# Nanobody side chains at the surface of a DUF218 protein

The target was a DUF218 domain-containing protein from unclassified Candidatus Omnitrophota.

Target sequence: MQDTVSHAEAAVVLSGLPTSRAFAARDLYRRGIVDAIWVIPEPVAKIEGEMVGDEIFAELIRLRLVDPSAEQWARRLLVAMGVPSDKIVVLPAPAHGTINEARQVRQVFHGRLPERLVLITSKSASRRARYIFRRVFQRDDVEILSYPTPYDPFEAGRWWTAPRNALTVVTEYEKLLINVLTLAMGS

Starting nanobody: QVQLVETGGGLVQAGGSLRLSCAASGSTFSRYDMGWFRQAPGKEREFVATIFSNGAASYYADSVKGRFTISRDNGKNMVYLQMHSLKPEDTAIYYCAATRSYAPMALESYDYWGQGTQVTVSS

A model of the two together, with the target as the first chain:
């Protein structure tokens, strides 16, 4: 068995498919890998195309653990799964895009940056999110780790066999290109 | 080392208001998230409110949300808790605390504590 797990002071749950990411954050917390979970607020109803057909999400709505119109539903899910509410911090505002998510996280930690920060994303977005955060934090002494959720319906070895997964991969490369250009123009 | 001293506690009738102050001395106050906690007789110490070191966000326990406001003045090394619409259930010793951890609502995250100030709300 390979011991590859590093401790980090916090995990950041990026906006996106919320059920799979909340499960991953809960796992890291229960394993003692992170001390706190930071959540970027996003209404669930805002995420088109990634949510309908997610049986876990539909079940959580039926159980009233998620309000599709409310903010902070990732926090509500984490609490329902047994993460203490005092270990969950919801950032003060949603951010427009991954670059602005990274900038808000950096601003919140200004003057007290952690040594290590774990990003929780979908498998398809993990390369792009890691790149963006490393660029935003490039002048800081912070190690940015990426933890793609194992609960993501995207499976890297099988993405050709599911049309939805194939479209997701193409879209993420397009977003990466746009983000690289945006960061380069802001330098 | 950060040293914290609370003032402003006292006896007040239900529905009344109080403002607690916390003076910080010692090292870099502006690098700490600041919190208020309270402990009623025979109960465990509980979270009341926290404010980030840069003042960018504040968080409140559900039991005080809408009635209490935390604020800070980094120029004067002060943290305040403005309390309105006080209830007998708010009776407790109130503690100011400081942390650099990333879970500022958790009691165990706080390294520095004041001695506390008594707030008593009569019915």
């Amino acid at each position: 068995m390979q011991d590859t797990v590093s401790h980090a002071e916090a995990a950041v749950v990026l906006s996106g498919l919320p059920t799979s990411r909340a499960f991953a954050a809960r796992d890291l917390y229960r394993r003692g890998i992170v001390d706190a979970i930071w959540v970027i607020p996003e209404p669930v109803a805002k995420i088109e195309g990634e949510m309908v057909g997610d049986e876990i999400f539909a079940e959580l709505i039926r159980l009233r653990l998620v309000d599709p119109s409310a903010e902070q539903w990732a926090r509500r899910l984490l609490v329902a799964m047994g993460v203490p509410s005092d270990k969950i911090v919801v950032l003060p505002a949603p951010a427009h895009g991954t670059i602005n998510e990274a900038r808000q996280v950096r601003q919140v930690f200004h003057g007290r940056l952690p040594e290590r920060l774990v990003l929780i994303t979908s498998k398809s977005a993990s390369r792009r999110a890691r790149y963006i955060f490393r660029r935003v934090f490039q002048r800081d002494d912070v190690e940015i780790l990426s933890y793609p959720t194992p609960y993501d319906p995207f499976e890297a070895g099988r993405w050709w066999t599911a049309p939805r997964n194939a479209l997701t991969v193409v879209t993420e490369y397009e977003k990466l290109l746009i983000n690289v250009l945006t960061l380069a123009m802001g330098s | 080392q950060v040293q914290l001293v609370e003032t402003g506690g006292g006896l007040v009738q239900a529905g009344g208001s109080l403002r607690l102050s916390c003076a910080a001395s010692g090292s870099t106050f502006s690098r700490y998230d600041m919190g208020w906690f309270r402990q009623a007789p025979g109960k465990e110490r509980e979270f009341v409110a926290t404010i980030f070191s840069n003042g960018a966000a504040s968080y409140y326990a559900d039991s005080v949300k809408g009635r209490f406001t935390i604020s800070r003045d980094n120029g004067k090394n002060m943290v305040y808790l403005q309390m309105h619409s006080l209830k007998p259930e708010d009776t407790a010793i109130y503690y100011c605390a400081a942390t650099r951890s990333y879970a500022p609502m958790a009691l165990e995250s706080y390294d520095y504590w004041g001695q506390g100030t008594q707030v008593t709300v009569s019915s």

Every structure and outcome here was computationally predicted, and none was measured in an experiment.

## CDR2 and the middle of CDR3

The first candidate changed the nanobody's Asn54 to Val and Ala57 to Trp (numbered sequentially along the chain). In the starting design, the initial reference, these CDR2 residues hydrogen-bonded to the backbone of target Gln107 and rested on target Pro92, respectively. The modelled interface deteriorated. Val54 lay against target Gln107 and His110 without that bond, while Trp57 covered Pro92 and Val108. Either the lost bond or the added bulk could have been responsible.

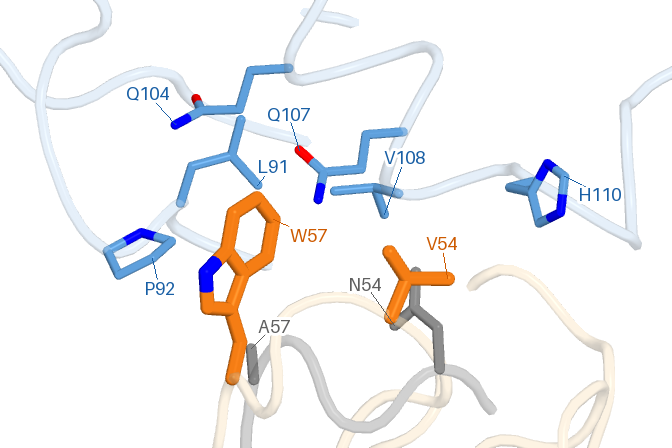
Asn54 to Val and Ala57 to Trp near target Pro92, Gln107, Val108 and His110, with old side chains gray, new ones orange and target residues blue. These views use one predicted model apiece and draw its polar contacts as dashes; the text goes by what most predictions agree on, which may be fewer bonds.

The next candidate combined Ala57 to Met with two CDR3 changes, Arg100 to Asp and Tyr102 to Trp. Ala57 had touched target Pro92, and Arg100 had grazed Gly111 and Arg112. Tyr102 had sat among target Glu9, Phe109, Arg112 and Pro114, hydrogen-bonding to the backbones of Arg112 and Leu113 and, through its own backbone, to Trp38. The modelled interface deteriorated sharply. Met57 added target Leu91 and Val108, Asp100 stayed peripheral, and Trp102 occupied the same pocket without the bonds to Arg112 and Leu113. The larger ring may have fitted poorly, but its effect was not isolated.

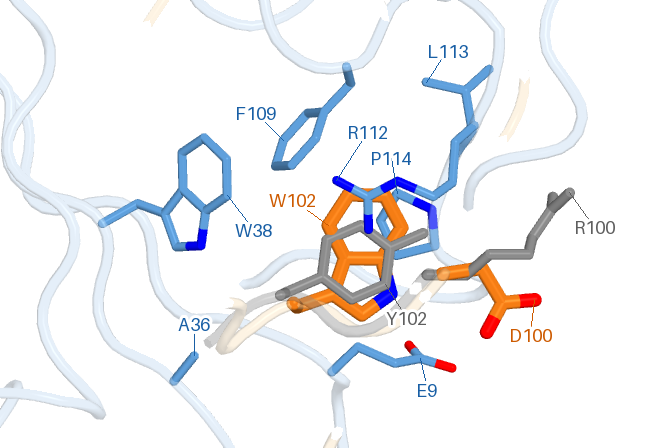
Tyr102 to Trp and Arg100 to Asp, with target Trp38, Phe109, Arg112 and Pro114.

Asn54 to Leu, Tyr102 to Gln and Ala103 to Ser came together, replacing residues that had bonded to target Gln107, filled the Phe109 pocket and touched Lys87, respectively. A large deterioration of the modelled interface followed, and the nanobody could not be placed reliably. Putting a polar amide in a largely hydrophobic pocket was one plausible cause among the three.

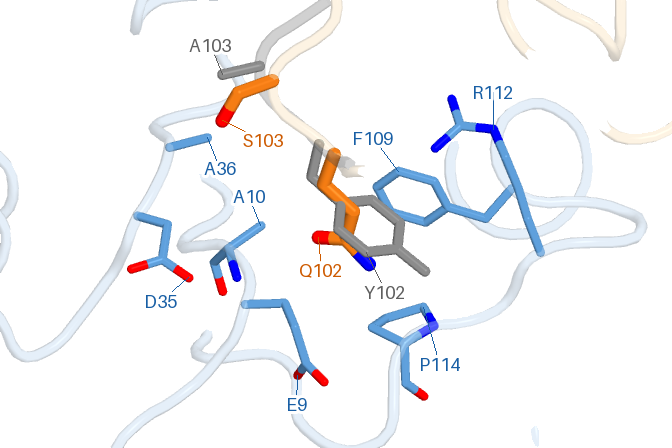
Tyr102 to Gln and Ala103 to Ser, overlaid on the reference pose near target Glu9, Asp35, Phe109 and Arg112.

Another candidate paired Tyr59 to Leu with Ala106 to Lys. In CDR2, Tyr59 had lain along target Val89 and Val90 and hydrogen-bonded to the Val90 backbone; in CDR3, Ala106 had touched target Asp86. The modelled interface deteriorated severely, leaving no dependable pose to inspect. Leucine could not supply tyrosine's hydroxyl, and lysine may have been too long for its site, but the two effects could not be separated.

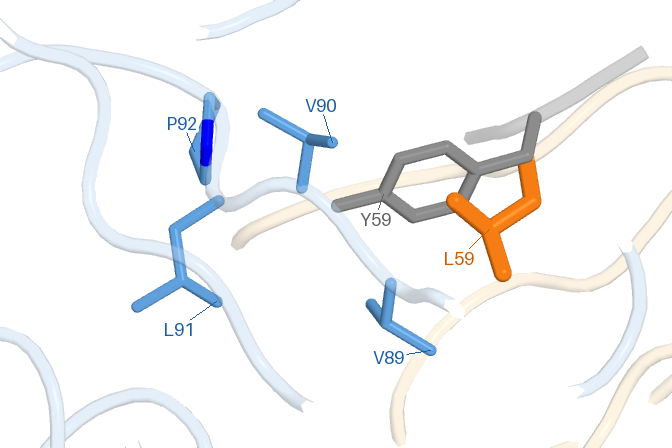
Tyr59 to Leu beside target Val89, Val90, Leu91 and Pro92.

Tyr59 to Ile altered that same contact with the target's Val89 and Val90 strand, this time alone. The modelled interface deteriorated. Ile59 only brushed Val89, and the Val90 bond was gone. Elsewhere, binder Ala56 gained target Gln107, but binder Arg31 lost its bond to Gly111 and binder Met105 left Val89. Hydrophobicity alone apparently could not replace tyrosine's reach and hydroxyl.

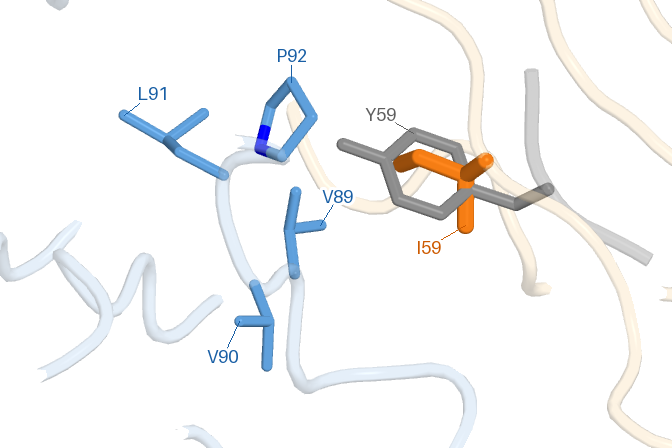
Tyr59 to Ile alongside the target stretch from Val89 to Pro92.

## The Phe109 pocket and its surroundings

Tyr102 to Arg replaced the ring held among target Glu9, Phe109, Arg112 and Pro114. With this single change the modelled interface deteriorated greatly, and no trustworthy placement emerged. Although Glu9 offered an opposite charge, the likely difficulty was burying a cation among nonpolar groups and beside the target's own Arg112.

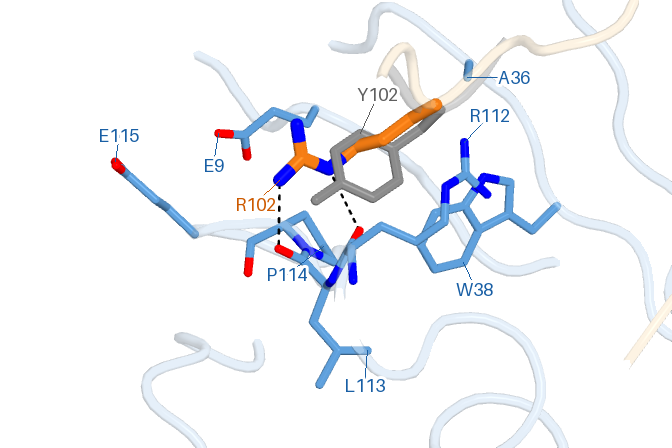
Tyr102 to Arg with target Glu9, Trp38, Arg112 and Pro114.

Tyr102 to Phe removed only the hydroxyl that had bonded to the backbones of target Arg112 and Leu113. The modelled interface improved, and this candidate became the reference. Phe102 kept the pocket contacts and its backbone bond to target Trp38, and added packing against Trp38 and Leu113, although binder Arg31 lost its bond to Gly111. The pocket seemed to value nonpolar fit above the hydroxyl's bonds, which may not have repaid the cost of burying a polar group.

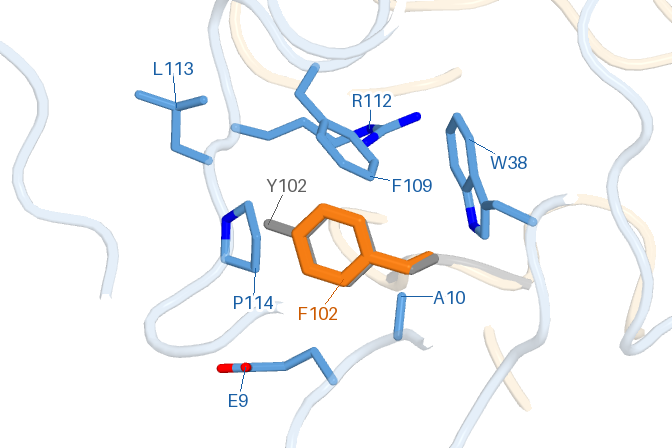
Tyr102 to Phe among target Trp38, Phe109, Arg112, Leu113 and Pro114.

Further along CDR3, Met105 to Leu swapped a flexible side chain lying on target Asp86 and Val89 for a branched one. The modelled interface was essentially unchanged, so the reference stayed. Leu105 touched only Asp86, and binder Phe102 lost its packing on Trp38. Neither lost contact appeared critical.

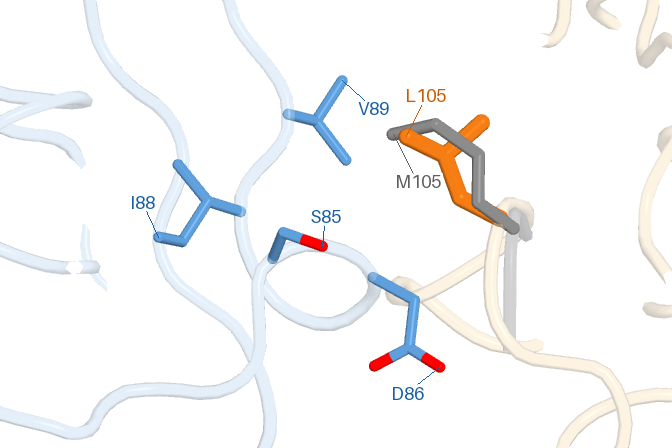
Met105 to Leu near target Ser85, Asp86, Ile88 and Val89.

Phe52 to Met, Ser101 to Glu and Phe102 to Trp were then combined. Phe52 in CDR2 had rested on target Trp38 and Val108, Ser101 had skimmed Arg112, and Phe102 had filled the pocket. The modelled interface deteriorated steeply. The new residues kept nearly the same partners, except that Trp102 did not pack on Trp38, so the contacts explained little. Tryptophan at 102 had now featured in two large setbacks, which suggested an oversized ring without proving it.

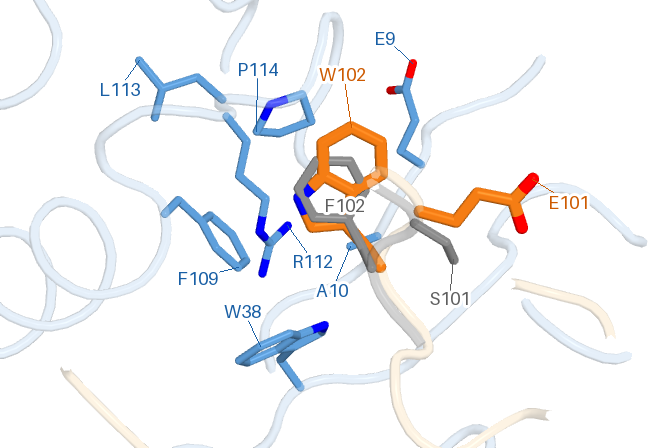
Phe102 to Trp and Ser101 to Glu, with target Glu9, Trp38, Phe109 and Arg112.

Phe102 to Met put a flexible chain where the ring had met target Trp38, Phe109 and their neighbors. The modelled interface held steady, and the reference kept Phe102. Met102 preserved the backbone bond and most pocket contacts, gaining target Ala10 while giving up packing on Trp38 and Leu113. A suitably sized hydrophobic group therefore seemed sufficient, aromatic or not.

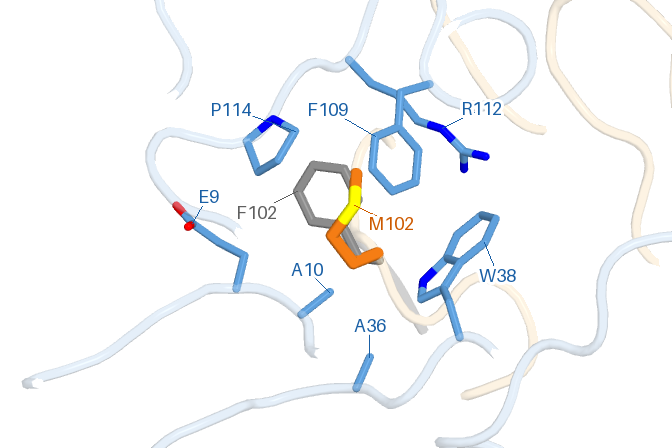
Phe102 to Met among target Ala10, Trp38, Phe109 and Pro114.

## The charged rim and the patch around Trp38

Ser109 to Arg lengthened a binder CDR3 residue that had scarcely reached target Lys87. It made no appreciable difference to the modelled interface and was not kept. Arg109 did form a salt bridge with target Asp35, but such pairs often gain little when water competes for both charges, as may have happened here.

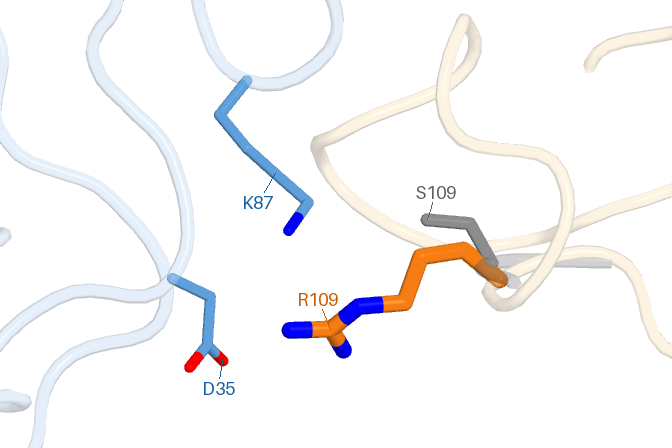
The binder's Ser109 to Arg, with target Asp35 and Lys87.

The following candidate joined Phe52 to Leu with Met105 to Leu. Phe52 had contacted target Trp38 and Val108, and Met105 had contacted Asp86 and Val89. The modelled interface improved, and both changes entered the reference. Each leucine kept its predecessor's partners, and binder Pro104 gained Trp38. Packing was lost between binder Tyr59, Phe102 and Ala103 and target Val90, Trp38 and Lys87, respectively. Since Leu105 alone had been neutral, Leu52 probably drove the gain, alone or together with it, perhaps by letting the loops settle differently around Trp38.

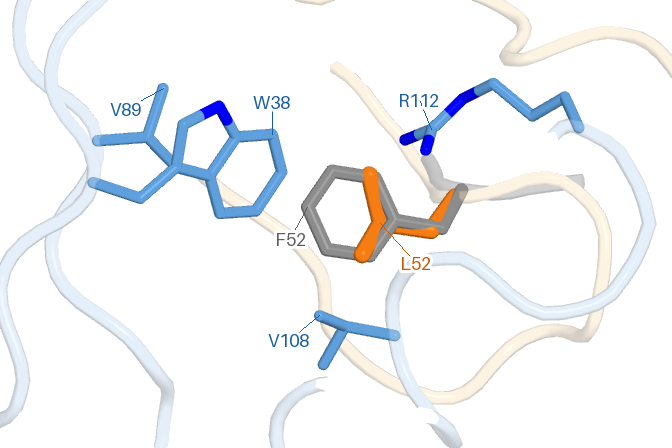
Phe52 to Leu near target Trp38, Val89, Val108 and Arg112.

Ala56 to Val enlarged a CDR2 residue that had touched target Val108. The modelled interface stayed about level, and alanine was retained. Val56 reached target Gln107 as well, but the extra contact was perhaps too superficial to matter.

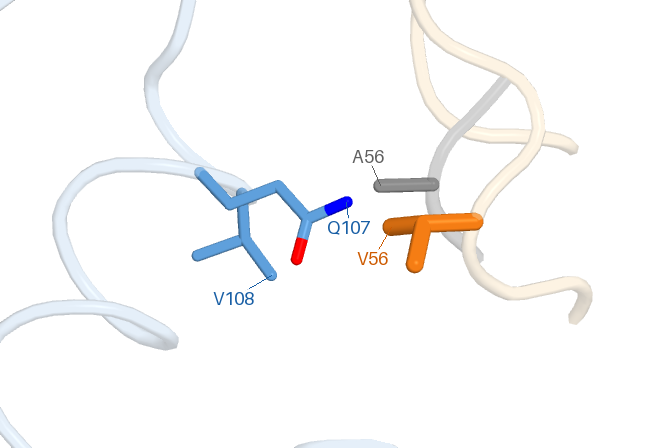
Ala56 to Val beside target Gln107 and Val108.

## Around Arg112, Lys87 and the neighboring strands

Arg100 to Trp replaced a CDR3 residue that had made only glancing contact with target Arg112. Here the modelled interface deteriorated. Trp100 packed against Arg112, and the backbones of binder residues 100 and 101 both bonded to it, while binder Leu105 lost target Val89. These mostly added contacts did not explain the decline.

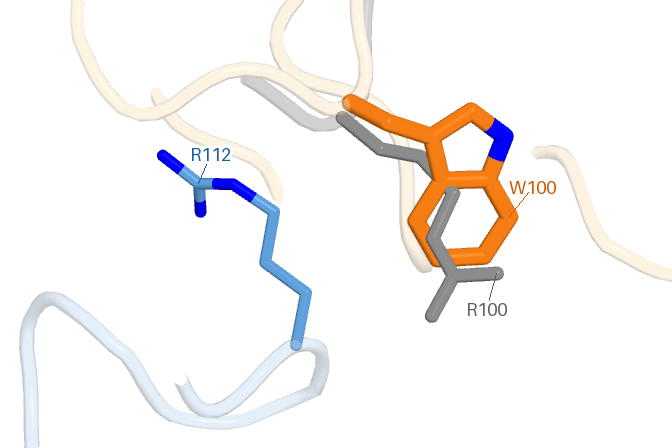
Arg100 to Trp with target Arg112.

Next door, Ser101 to Gly removed a side chain from another residue that had hardly touched target Arg112. The modelled interface neither improved nor deteriorated noticeably, and serine stayed. The Gly101 backbone bonded to Arg112, and binder Leu105 lost target Val89. The serine side chain appeared dispensable.

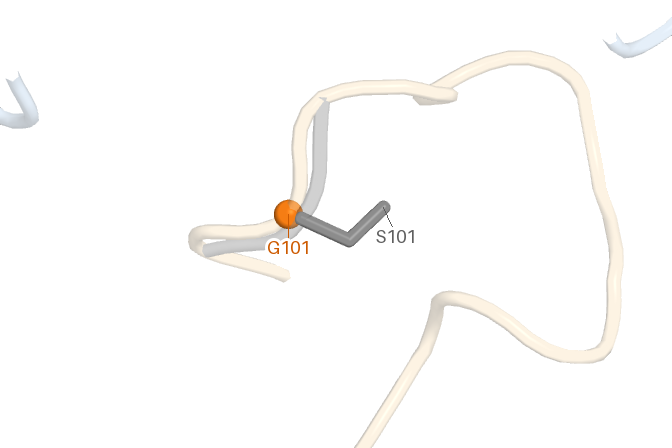
Ser101 to Gly, with no target residue near enough to be drawn.

Glu108 to Asp shortened a CDR3 acid that had formed a salt bridge with target Lys87 while lying near the like-charged Asp86. The modelled interface was much the same, leaving the reference in place. Asp108 kept the bridge and avoided Asp86, while binder Leu105 again lost Val89. Any relief from repulsion was presumably small or offset.

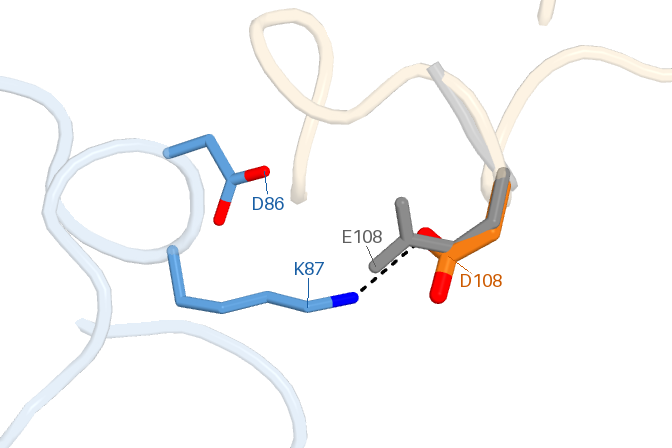
The binder's Glu108 to Asp, with target Asp86 and Lys87.

Arg31 to Thr and Asp33 to Phe in CDR1 came with Pro104 to Ile in CDR3. Arg31 had been at the fringe of target Gly111 and Arg112, Asp33 had formed a salt bridge with Arg112, and Pro104 had lain on Trp38 and Val89. The modelled interface improved, and all three changes were carried into the reference.

Thr31 remained marginal, Phe33 packed against Arg112, and Ile104 kept proline's partners. Binder Asn54 gained a bond to the target's His110 backbone, and the backbone of binder Arg100 bonded to Arg112 despite their like charges; binder Phe102 lost Leu113. An aromatic face can pair well with arginine, and isoleucine may have covered the hydrophobic patch more fully, but no single change could be credited.

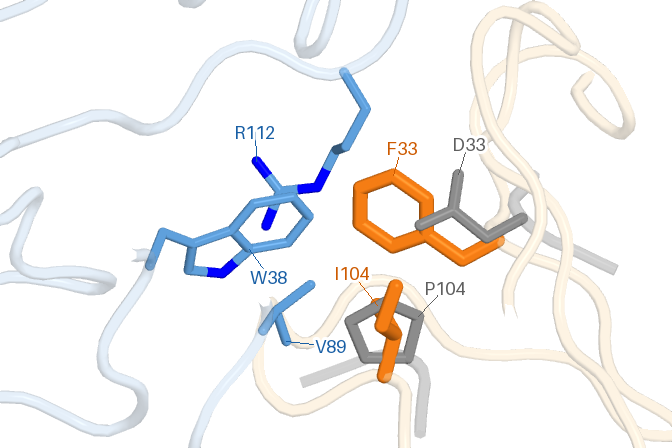
Pro104 to Ile and Asp33 to Phe, with target Trp38, Val89 and Arg112.

Thr31 to Trp, Asn54 to Ser and Ala57 to Phe made up another candidate. Thr31 had grazed target Gly111 and Arg112, Asn54 had bonded to the Gln107 and His110 backbones, and Ala57 had touched Pro92. The modelled interface showed no real change, and the reference stood. Trp31 stayed peripheral, Ser54 touched His110 without either bond, and Phe57 spread over Pro92, Gln107 and Val108. Binder Ser53 gained Gly111, while binder Arg100 lost its packing on Arg112. Added packing may have balanced the lost bonds.

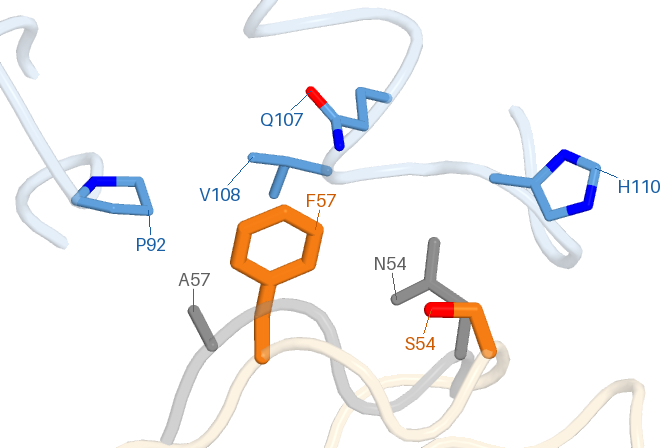
Ala57 to Phe and Asn54 to Ser near target Pro92, Gln107, Val108 and His110.

## The interface as a whole

The best design carried Arg31 to Thr, Asp33 to Phe, Phe52 to Leu, Tyr102 to Phe, Pro104 to Ile and Met105 to Leu. Its modelled interface was confidently predicted and greatly improved over the start.

Final nanobody: QVQLVETGGGLVQAGGSLRLSCAASGSTFSTYFMGWFRQAPGKEREFVATILSNGAASYYADSVKGRFTISRDNGKNMVYLQMHSLKPEDTAIYYCAATRSFAILALESYDYWGQGTQVTVSS

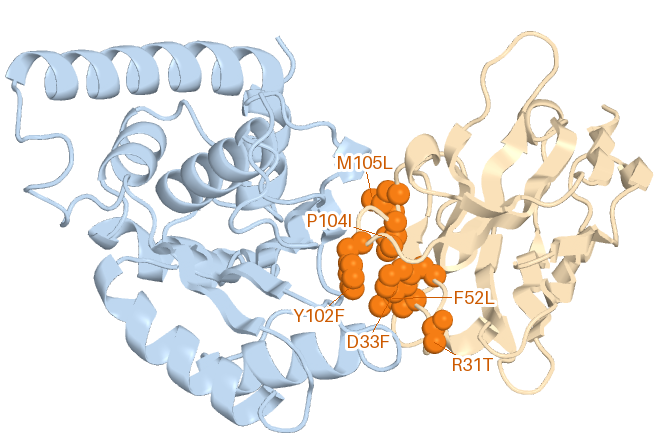
The final complex, with the target pale blue, the binder pale orange and side chains that differ from the start as orange spheres.

The predictions favored a hydrophobic center flanked by hydrogen bonds to the target's backbone. Binder position 102 did best with Phe or Met in the pocket around target Phe109 and Pro114. Aliphatic residues at binder positions 52, 104 and 105 covered target Trp38, Val108 and Val89, and Phe33 lay against target Arg112, although these gains all came in combinations. Tyrosine was favored at 59, where it reached the target's Val90 backbone. Binder Asn54 supplied further bonds but was replaceable in one combination, and either acid at 108 paired with target Lys87.

The predictions disfavored Arg at 102, a shorter aliphatic residue at 59 and Trp at 100. Trp and Gln at 102 were also suspect, though neither was tested alone. An extra salt bridge or a little more packing at the rim brought no predicted benefit.